Student: A lysine on a target helix meets both a glutamate and an asparagine of this nanobody. The target is a DUF429 domain-containing protein from the Bacteroidota/Chlorobiota group.

Target sequence: MEKIVIGLDLAGNPKNPTGFCVLHDFIGKVKILKTDEEILERIFETNPEVVAIDSPLSLEDRICDRLLKKYGVMPVKLKSIYNLGTRAIHLVEKILTKIDTKIIEVFPTGTAKILGVYSKNYKEKQNLIKDKLSIRFKEDLTKDELDSVLCALTGLLYMSNLTQDLGDEKGKITIPLEKNTETTIIKIQSMNIFVEKWV

Starting nanobody: QVQLVESGGGLVQPGGSLRLSCVDSRSELSIYDGNWYRQAPGKERELVAALTIYGNTAYADSVKGRFTISRDNAKNTVYLQMRDLKPEDTAVYYCNLEAYLGREPGPWGQGTQVTVSS

A model of the two together, with the target as the first chain:
């Protein structure tokens, strides 16, 4: 059966670039989008099983934010994070009105740190992802595009039972399993993921 | 109903070879990813080899170049060819089949013991 996962590195302001990744049977295509309309159009066209979003999906005081502080999660009370979450909640409401998909909150920096591919330098991070996870890239990606790949990867791991949810009813963040990371890495390597820009 | 049946384990000297087999009469292998795990006494179960429905493979660093996972769909069998065995390869080896991108866990067998004794 054909499986489609979307990774969304959402910007809080539509004037800023949003990274968008579609993984379709381990072939990933990335694109920069800006407006809610562009994002929704692409999601509806693909009809994914999972949409993995790098944004708070609730605006409450959340245990998940405290549990993931060690990986660099910023709290919702920061204005920029609050604005990002407000946009994401609005998008999710529109998505779920039209299609039956699973929405998960993800944290690509946390995914990178857990899998041992994190770097402040995103070109170095892309090389770490290529070398350690055996993900092939046709070309160099921007930071936002690369982070959207990590979001989509987390969604793919979710579908493969290789993630855990941290938090409670007020908010949950999905991250790769912190135990047995070598198993997760081997599974990713076996998928032979290929990523290119969506032109 | 019959579960996964692993076979081919045994006692072998360092540098030796073994081929493990995994049969599941309930499954059509062409729609499942195949996996070999191992568990040494007092350790957690670890994945050593994975094979996708598309034929792609990946291995734990500790076994790369020495182990080969393969399948024969006509015989409904997944194999693990182990070469240049080392004492640290001593473990119970388990086969596991997983649905392609399914969230349902696949079945486990009882395992087959591999002992590498110097």
């Amino acid at each position: 059966m054909e499986k489609i996962v979307i990774g969304l590195d959402l910007a809080g302001n539509p004037k800023n670039p949003t990274g968008f990744c579609v993984l379709h049977d381990f072939i990933g295509k990335v694109k920069i989008l800006k407006t809610d309309e562009e994002i929704l159009e692409r999601i509806f066209e693909t009809n994914p099983e999972v949409v993995a979003i790098d944004s708070p999906l609730s605006l409450e005081d959340r245990i998940c934010d405290r549990l993931l502080k060690k990986y660099g999660v910023m709290p919702v009370k920061l204005k920029s994070i609050y604005n990002l979450g407000t946009r994401a909640i609005h998008l999710v409401e529109k998505i779920l009105t039209k299609i039956d998909t699973k929405i998960i909150e993800v944290f690509p920096t946390g995914t990178a740190k857990i899998l041992g591919v994190y770097s402040k330098n995103y070109k170095e991070k892309q090389n770490l992802i290529k070398d350690k996870l055996s993900i092939r890239f046709k070309e160099d990606l921007t930071k936002d595009e690369l982070d959207s790949v990590l979001c989509a990867l987390t969604g793919l791991l979710y579908m493969s039972n290789l993630t855990q949810d941290l938090g409670d009813e007020k908010g949950k963040i999905t991250i790769p399993l912190e135990k047995n990371t070598e198993t997760t890495i081997i599974k990713i390597q076996s998928m032979n993921i290929f990523v290119e820009k969506w032109v | 109903q019959v579960q996964l049946v692993e076979s081919g384990g045994g006692l072998v000297q360092p540098g030796g070879s073994l081929r493990l087999s995994c049969v599941d009469s309930r499954s059509e292998l062409s729609i499942y990813d195949g996996n070999w795990y191992r568990q040494a006494p007092g350790k957690e179960r670890e994945l050593v080899a994975a094979l996708t429905i598309y034929g792609n493979t990946a291995y734990a660093d500790s076994v790369k170049g020495r182990f080969t996972i393969s399948r024969d769909n006509a015989k409904n069998t997944v194999y693990l060819q182990m070469r240049d065995l080392k004492p640290e390869d001593t473990a119970v080896y388990y086969c596991n089949l997983e649905a392609y991108l399914g969230r349902e866990p696949g079945p486990w067998g009882q395992g087959t013991q591999v002992t590498v004794s110097s």

Tutor: That is the target's Lys187, salt-bridged to binder Glu98. Numbering runs sequentially along each chain, with no antibody scheme. All structures and binding changes here are computed predictions, not observations. Each variant is compared with the reference, the best design so far.

Student: Binder Thr52, in CDR2, rests against target Ser190. After Thr52Asn, how well does the nanobody bind?

Tutor: Probably better than before, so this becomes the reference. Asn52 hydrogen-bonds to the Ser190 backbone, which its longer side chain may reach more easily.

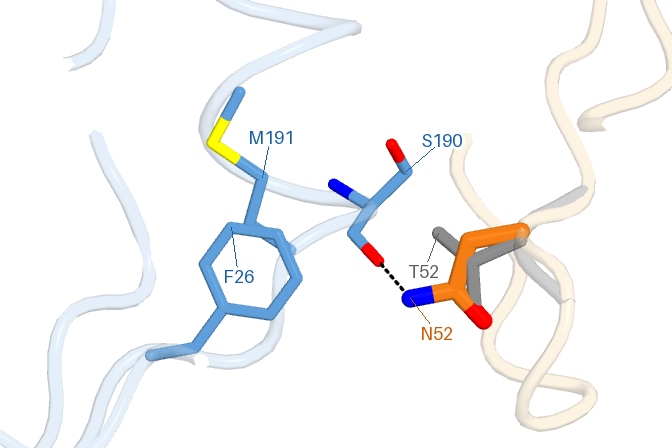
Thr52Asn near target Phe26, Ser190 and Met191, with the old side chain gray, the new one orange and target residues blue. Each close-up shows one of several predicted models, with close polar atoms joined by dashes; the description keeps to bonds found in a majority of the models.

Student: Tyr54, also in CDR2, lies against target Phe26. Summarise the consequence of Tyr54Phe.

Tutor: Enhanced binding is predicted, and we keep it. The ring still meets Phe26, so the hydroxyl seems unnecessary beside this nonpolar partner.

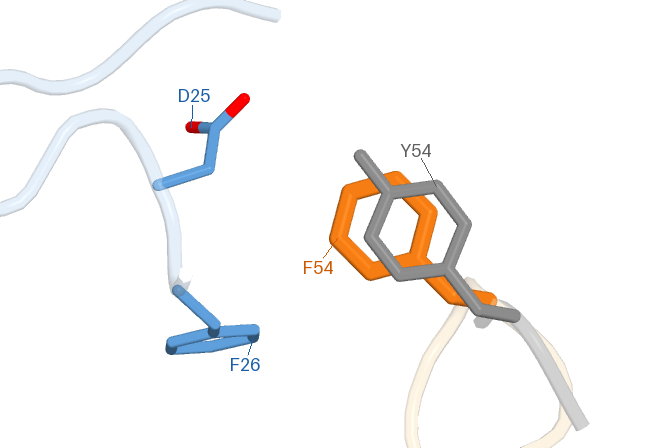
Tyr54Phe near target Asp25 and Phe26.

Student: Ile31, in CDR1, has no consistent target contact. With Ile31Lys, would the complex be more or less stable?

Tutor: Less stable, by prediction, so isoleucine stays. Lysine finds no lasting partner either, leaving the drop unexplained.

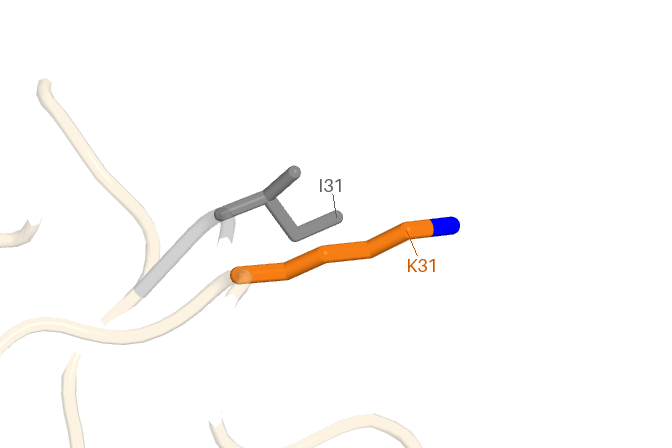
Ile31Lys, with no target residue close enough to draw.

Student: Asn35, in CDR1, hydrogen-bonds to target Lys187. Is Asn35Arg worth it?

Tutor: Probably not; binding is predicted to fall sharply, and no reliable bound arrangement emerges. A bulky positive side chain may crowd and repel the lysine.

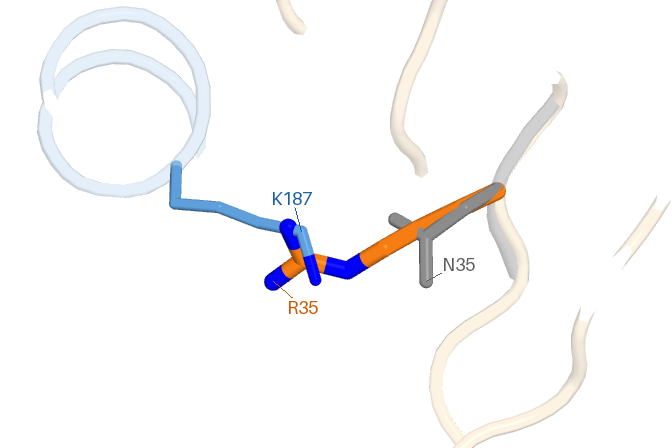
Asn35Arg overlaid on the reference pose, near target Lys187.

Student: Tyr59, in CDR2, grazes target Ile186 and Gln189. How well does the Tyr59Asp variant bind?

Tutor: Probably less well than the reference. Aspartate grazes the same residues, but Asn35 loses its bond to Lys187, suggesting an indirect disturbance.

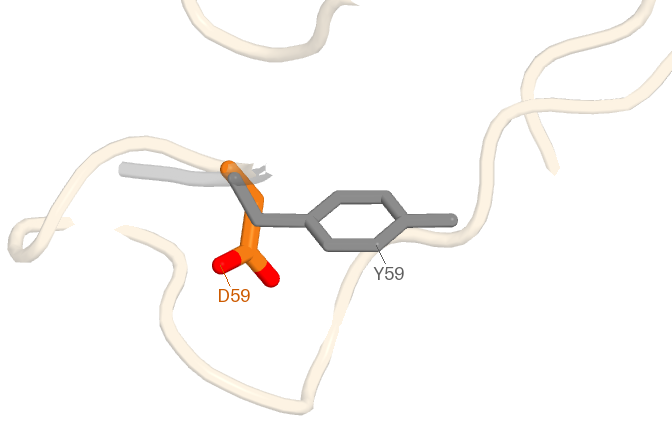
Tyr59Asp, with no target residue close enough to draw.

Student: Arg103, in CDR3, lies along target Tyr158 and Met159 and hydrogen-bonds to the Tyr158 backbone. Its own backbone bonds to target Asn161. What follows from Arg103Leu?

Tutor: Reduced binding is predicted. Only the backbone bond to Asn161 survives. Leucine is shorter and has no side-chain hydrogen-bond donor, which likely accounts for the loss.

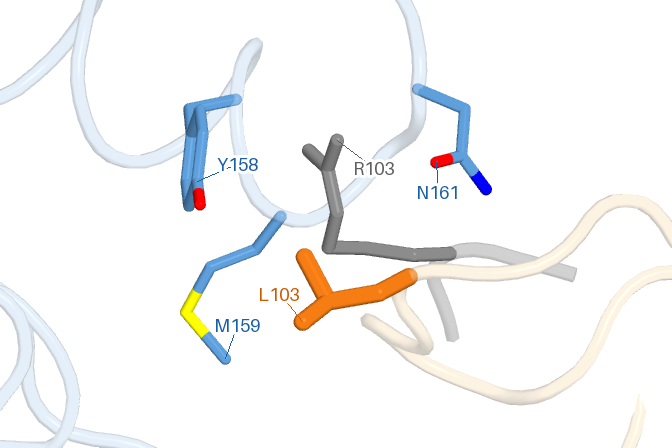
Arg103Leu near target Tyr158, Met159 and Asn161.

Student: If Arg103Gln went in at those same contacts, would the complex be more or less stable?

Tutor: Less stable in the model, so arginine remains. Glutamine preserves the Tyr158 bond and the packing but loses the backbone bond to Asn161. Arginine's reach may let it satisfy both at once.

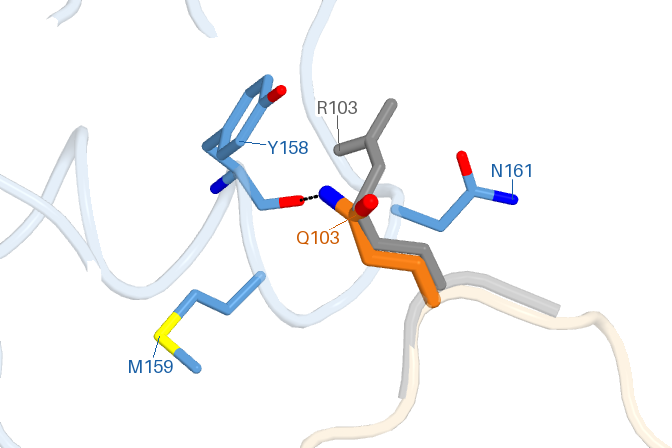
Arg103Gln near target Tyr158, Met159 and Asn161.

Student: Leu101, in CDR3, nestles against target Lys3, Phe26 and Leu156. Is Leu101Ile worth making?

Tutor: Probably not; a large fall in binding is predicted. Isoleucine keeps those partners and adds Met159, yet Arg103 loses its packing on Met159 and Asn35 its bond to Lys187. Branching nearer the backbone may shift the loop.

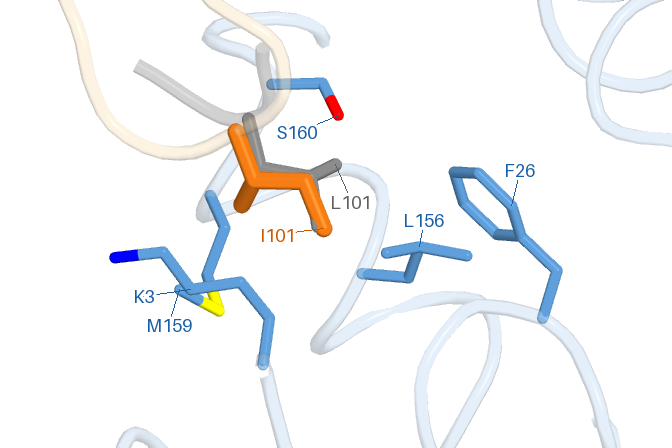
Leu101Ile near target Lys3, Phe26, Leu156, Met159 and Ser160.

Student: Next door, Gly102 brushes target Met159, Ser160 and Asn161. How well does the nanobody bind after Gly102Ser?

Tutor: Probably better, and this is the new reference. Ser102 forms a backbone-to-backbone hydrogen bond with Met159, and Arg103 gains a further bond to Asn161. Serine is less flexible than glycine and may steady the loop in a suitable shape.

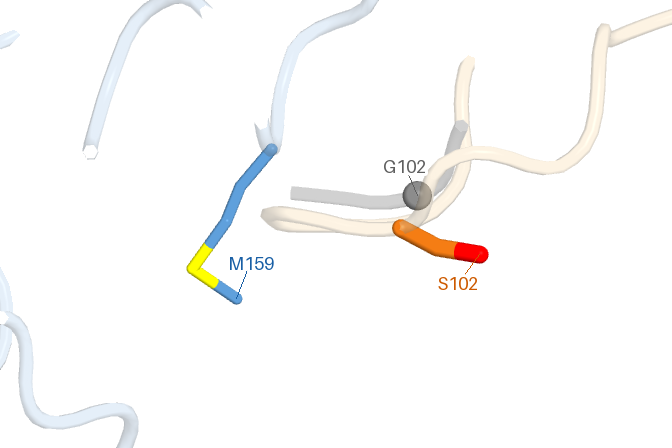
Gly102Ser near target Met159.

Student: Ala99, in CDR3, makes no sustained contact with the target. Summarise the effect of Ala99Leu.

Tutor: Greatly reduced binding is predicted, with no dependable placement of the nanobody. Contacts cannot explain this, though extra bulk might distort the loop between Glu98 and Tyr100.

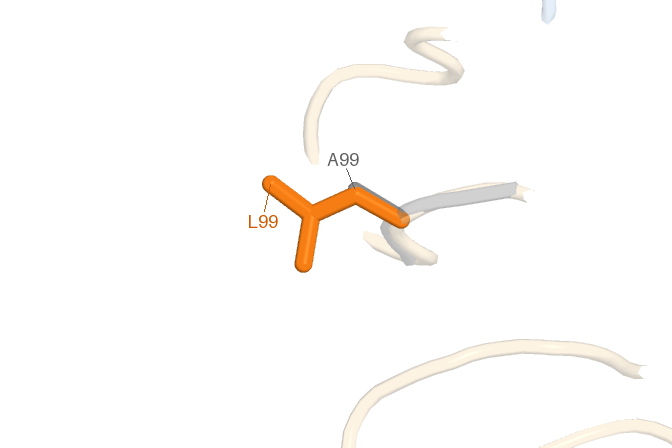
Ala99Leu overlaid on the reference pose, with no target residue close enough to draw.

Student: Arg103 now packs against target Tyr158, Met159 and Asn161, with hydrogen bonds to Tyr158 and Asn161. Would Arg103Thr make the complex more or less stable?

Tutor: Much less stable, the model says. Threonine retains only the Met159 packing and the backbone bond to Asn161. Like leucine and glutamine, it seems too short to do everything arginine does.

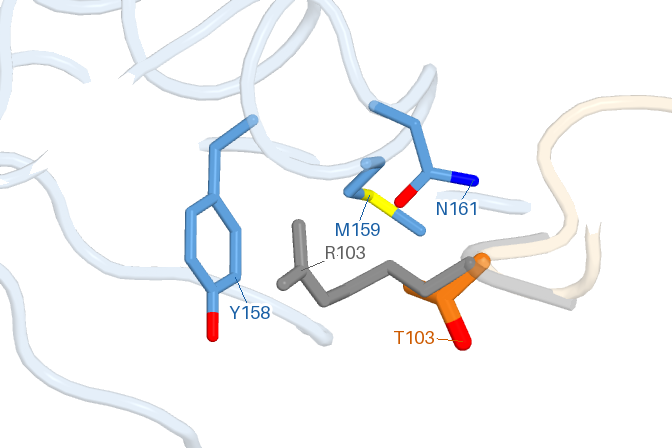
Arg103Thr near target Tyr158, Met159 and Asn161.

Student: In the current reference, Ile31 touches target Met1. Is Ile31Lys worth it in this setting?

Tutor: Probably, yes. A gain in binding is predicted, and it is carried forward. Lysine has no consistent target contact, so the interface offers no clear reason. The same substitution lost earlier, so its effect may depend on the rest of the design.

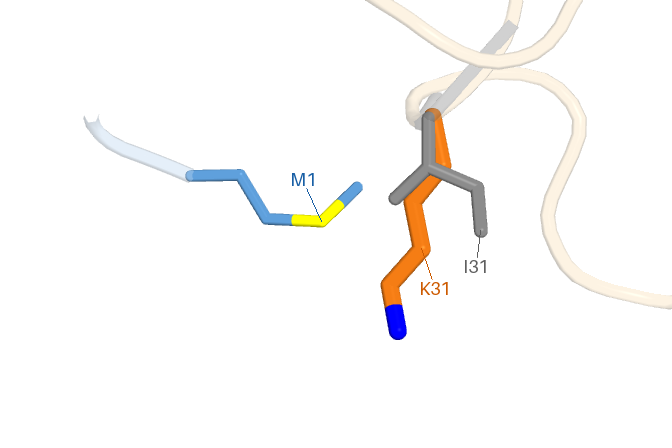
Ile31Lys near target Met1.

Student: Gly34, in CDR1, has no regular partner on the target. After Gly34Met, how well does the nanobody bind?

Tutor: Probably less well, so glycine stays. Methionine gains no stable contact, and any cost may lie within the nanobody's own fold.

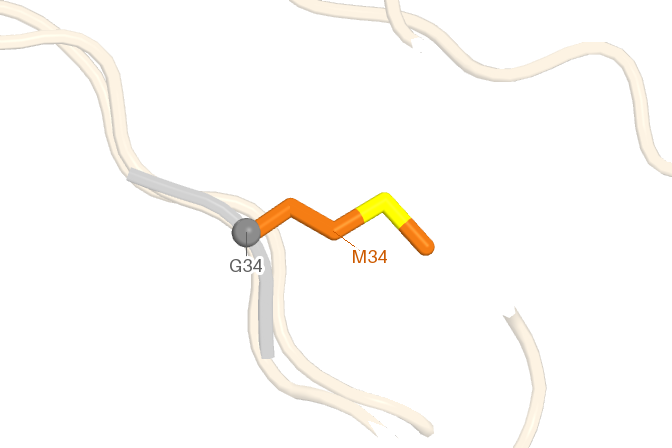
Gly34Met, with no target residue close enough to draw.

Student: In CDR2, Ala50 skims target Ile186, Lys187 and Ser190, while Thr57 skims Ser190. What is the consequence of Ala50Thr with Thr57Pro?

Tutor: Enhanced binding is predicted, and both enter the reference. Thr50 packs against Lys187, Pro57 still only skims Ser190, and binder Asn56 loses contact with target Asn192. Threonine may fill a gap and proline may stiffen the loop, but neither can be credited alone.

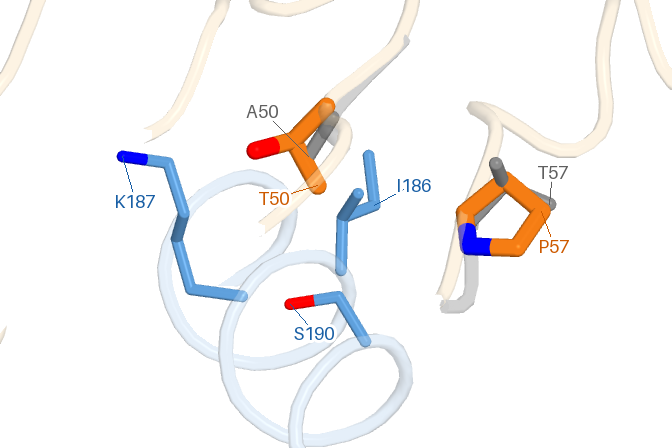
Ala50Thr and Thr57Pro near target Ile186, Lys187 and Ser190.

Student: Ala58, in CDR2, sits against target Ile186, Gln189 and Ser190. Would Ala58Thr leave the complex more or less stable?

Tutor: Far less stable, by prediction, and no convincing bound pose emerges. Alanine's methyl group probably fits this helix face too snugly to allow a branched side chain.

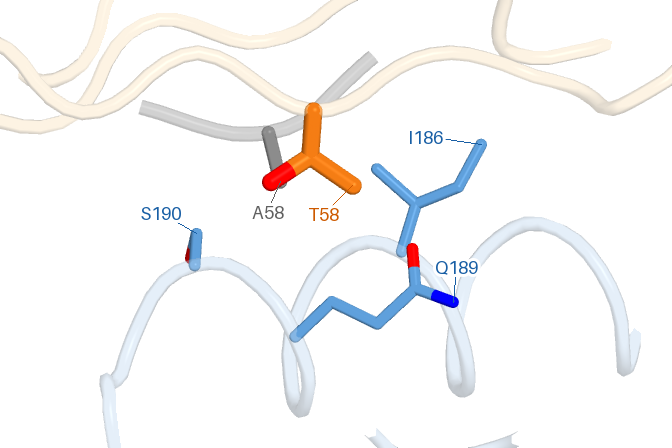
Ala58Thr near target Ile186, Gln189 and Ser190.

Student: Which design comes out best overall?

Tutor: The one carrying Ile31Lys, Ala50Thr, Thr52Asn, Tyr54Phe, Thr57Pro and Gly102Ser. It is predicted to bind far better than the start, with a confidently modelled interface.

Final nanobody: QVQLVESGGGLVQPGGSLRLSCVDSRSELSKYDGNWYRQAPGKERELVATLNIFGNPAYADSVKGRFTISRDNAKNTVYLQMRDLKPEDTAVYYCNLEAYLSREPGPWGQGTQVTVSS

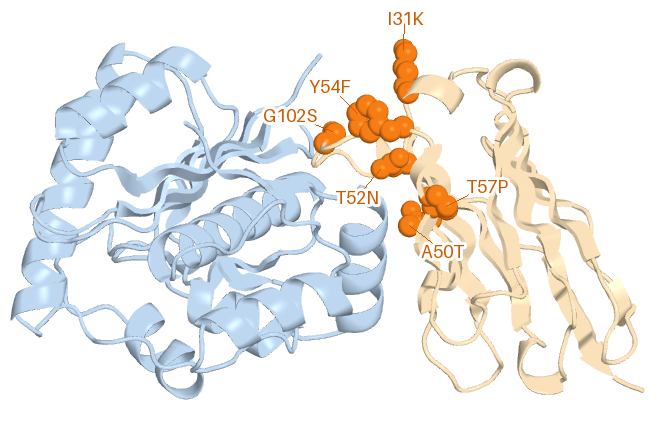
The final complex, with the target pale blue, the binder pale orange and side chains that differ from the start as orange spheres.

Student: So what does this target want from a binder?

Tutor: Along the target helix from Thr183 to Ser190, the predictions favor close packing by binder Leu47, Thr50 and a small Ala58. Glu98 supplies a negative charge for target Lys187, and Asn52 hydrogen-bonds to the Ser190 backbone. Asn35's bond to Lys187 is not among the final contacts, so it may be dispensable.

Around target Phe26, they favor aromatic and nonpolar side chains: binder Phe54, Leu101 and Tyr100, which also bonds to target Asp25. Along target Tyr158 to Asn161, they favor backbone pairing from Ser102 and the long, hydrogen-bonding Arg103.

They disfavor arginine at binder position 35, added bulk at 34, 58 and 99, aspartate at 59, isoleucine at 101 and shorter side chains at 103. Lysine at 31 is favored only in the later design, so it is no general rule.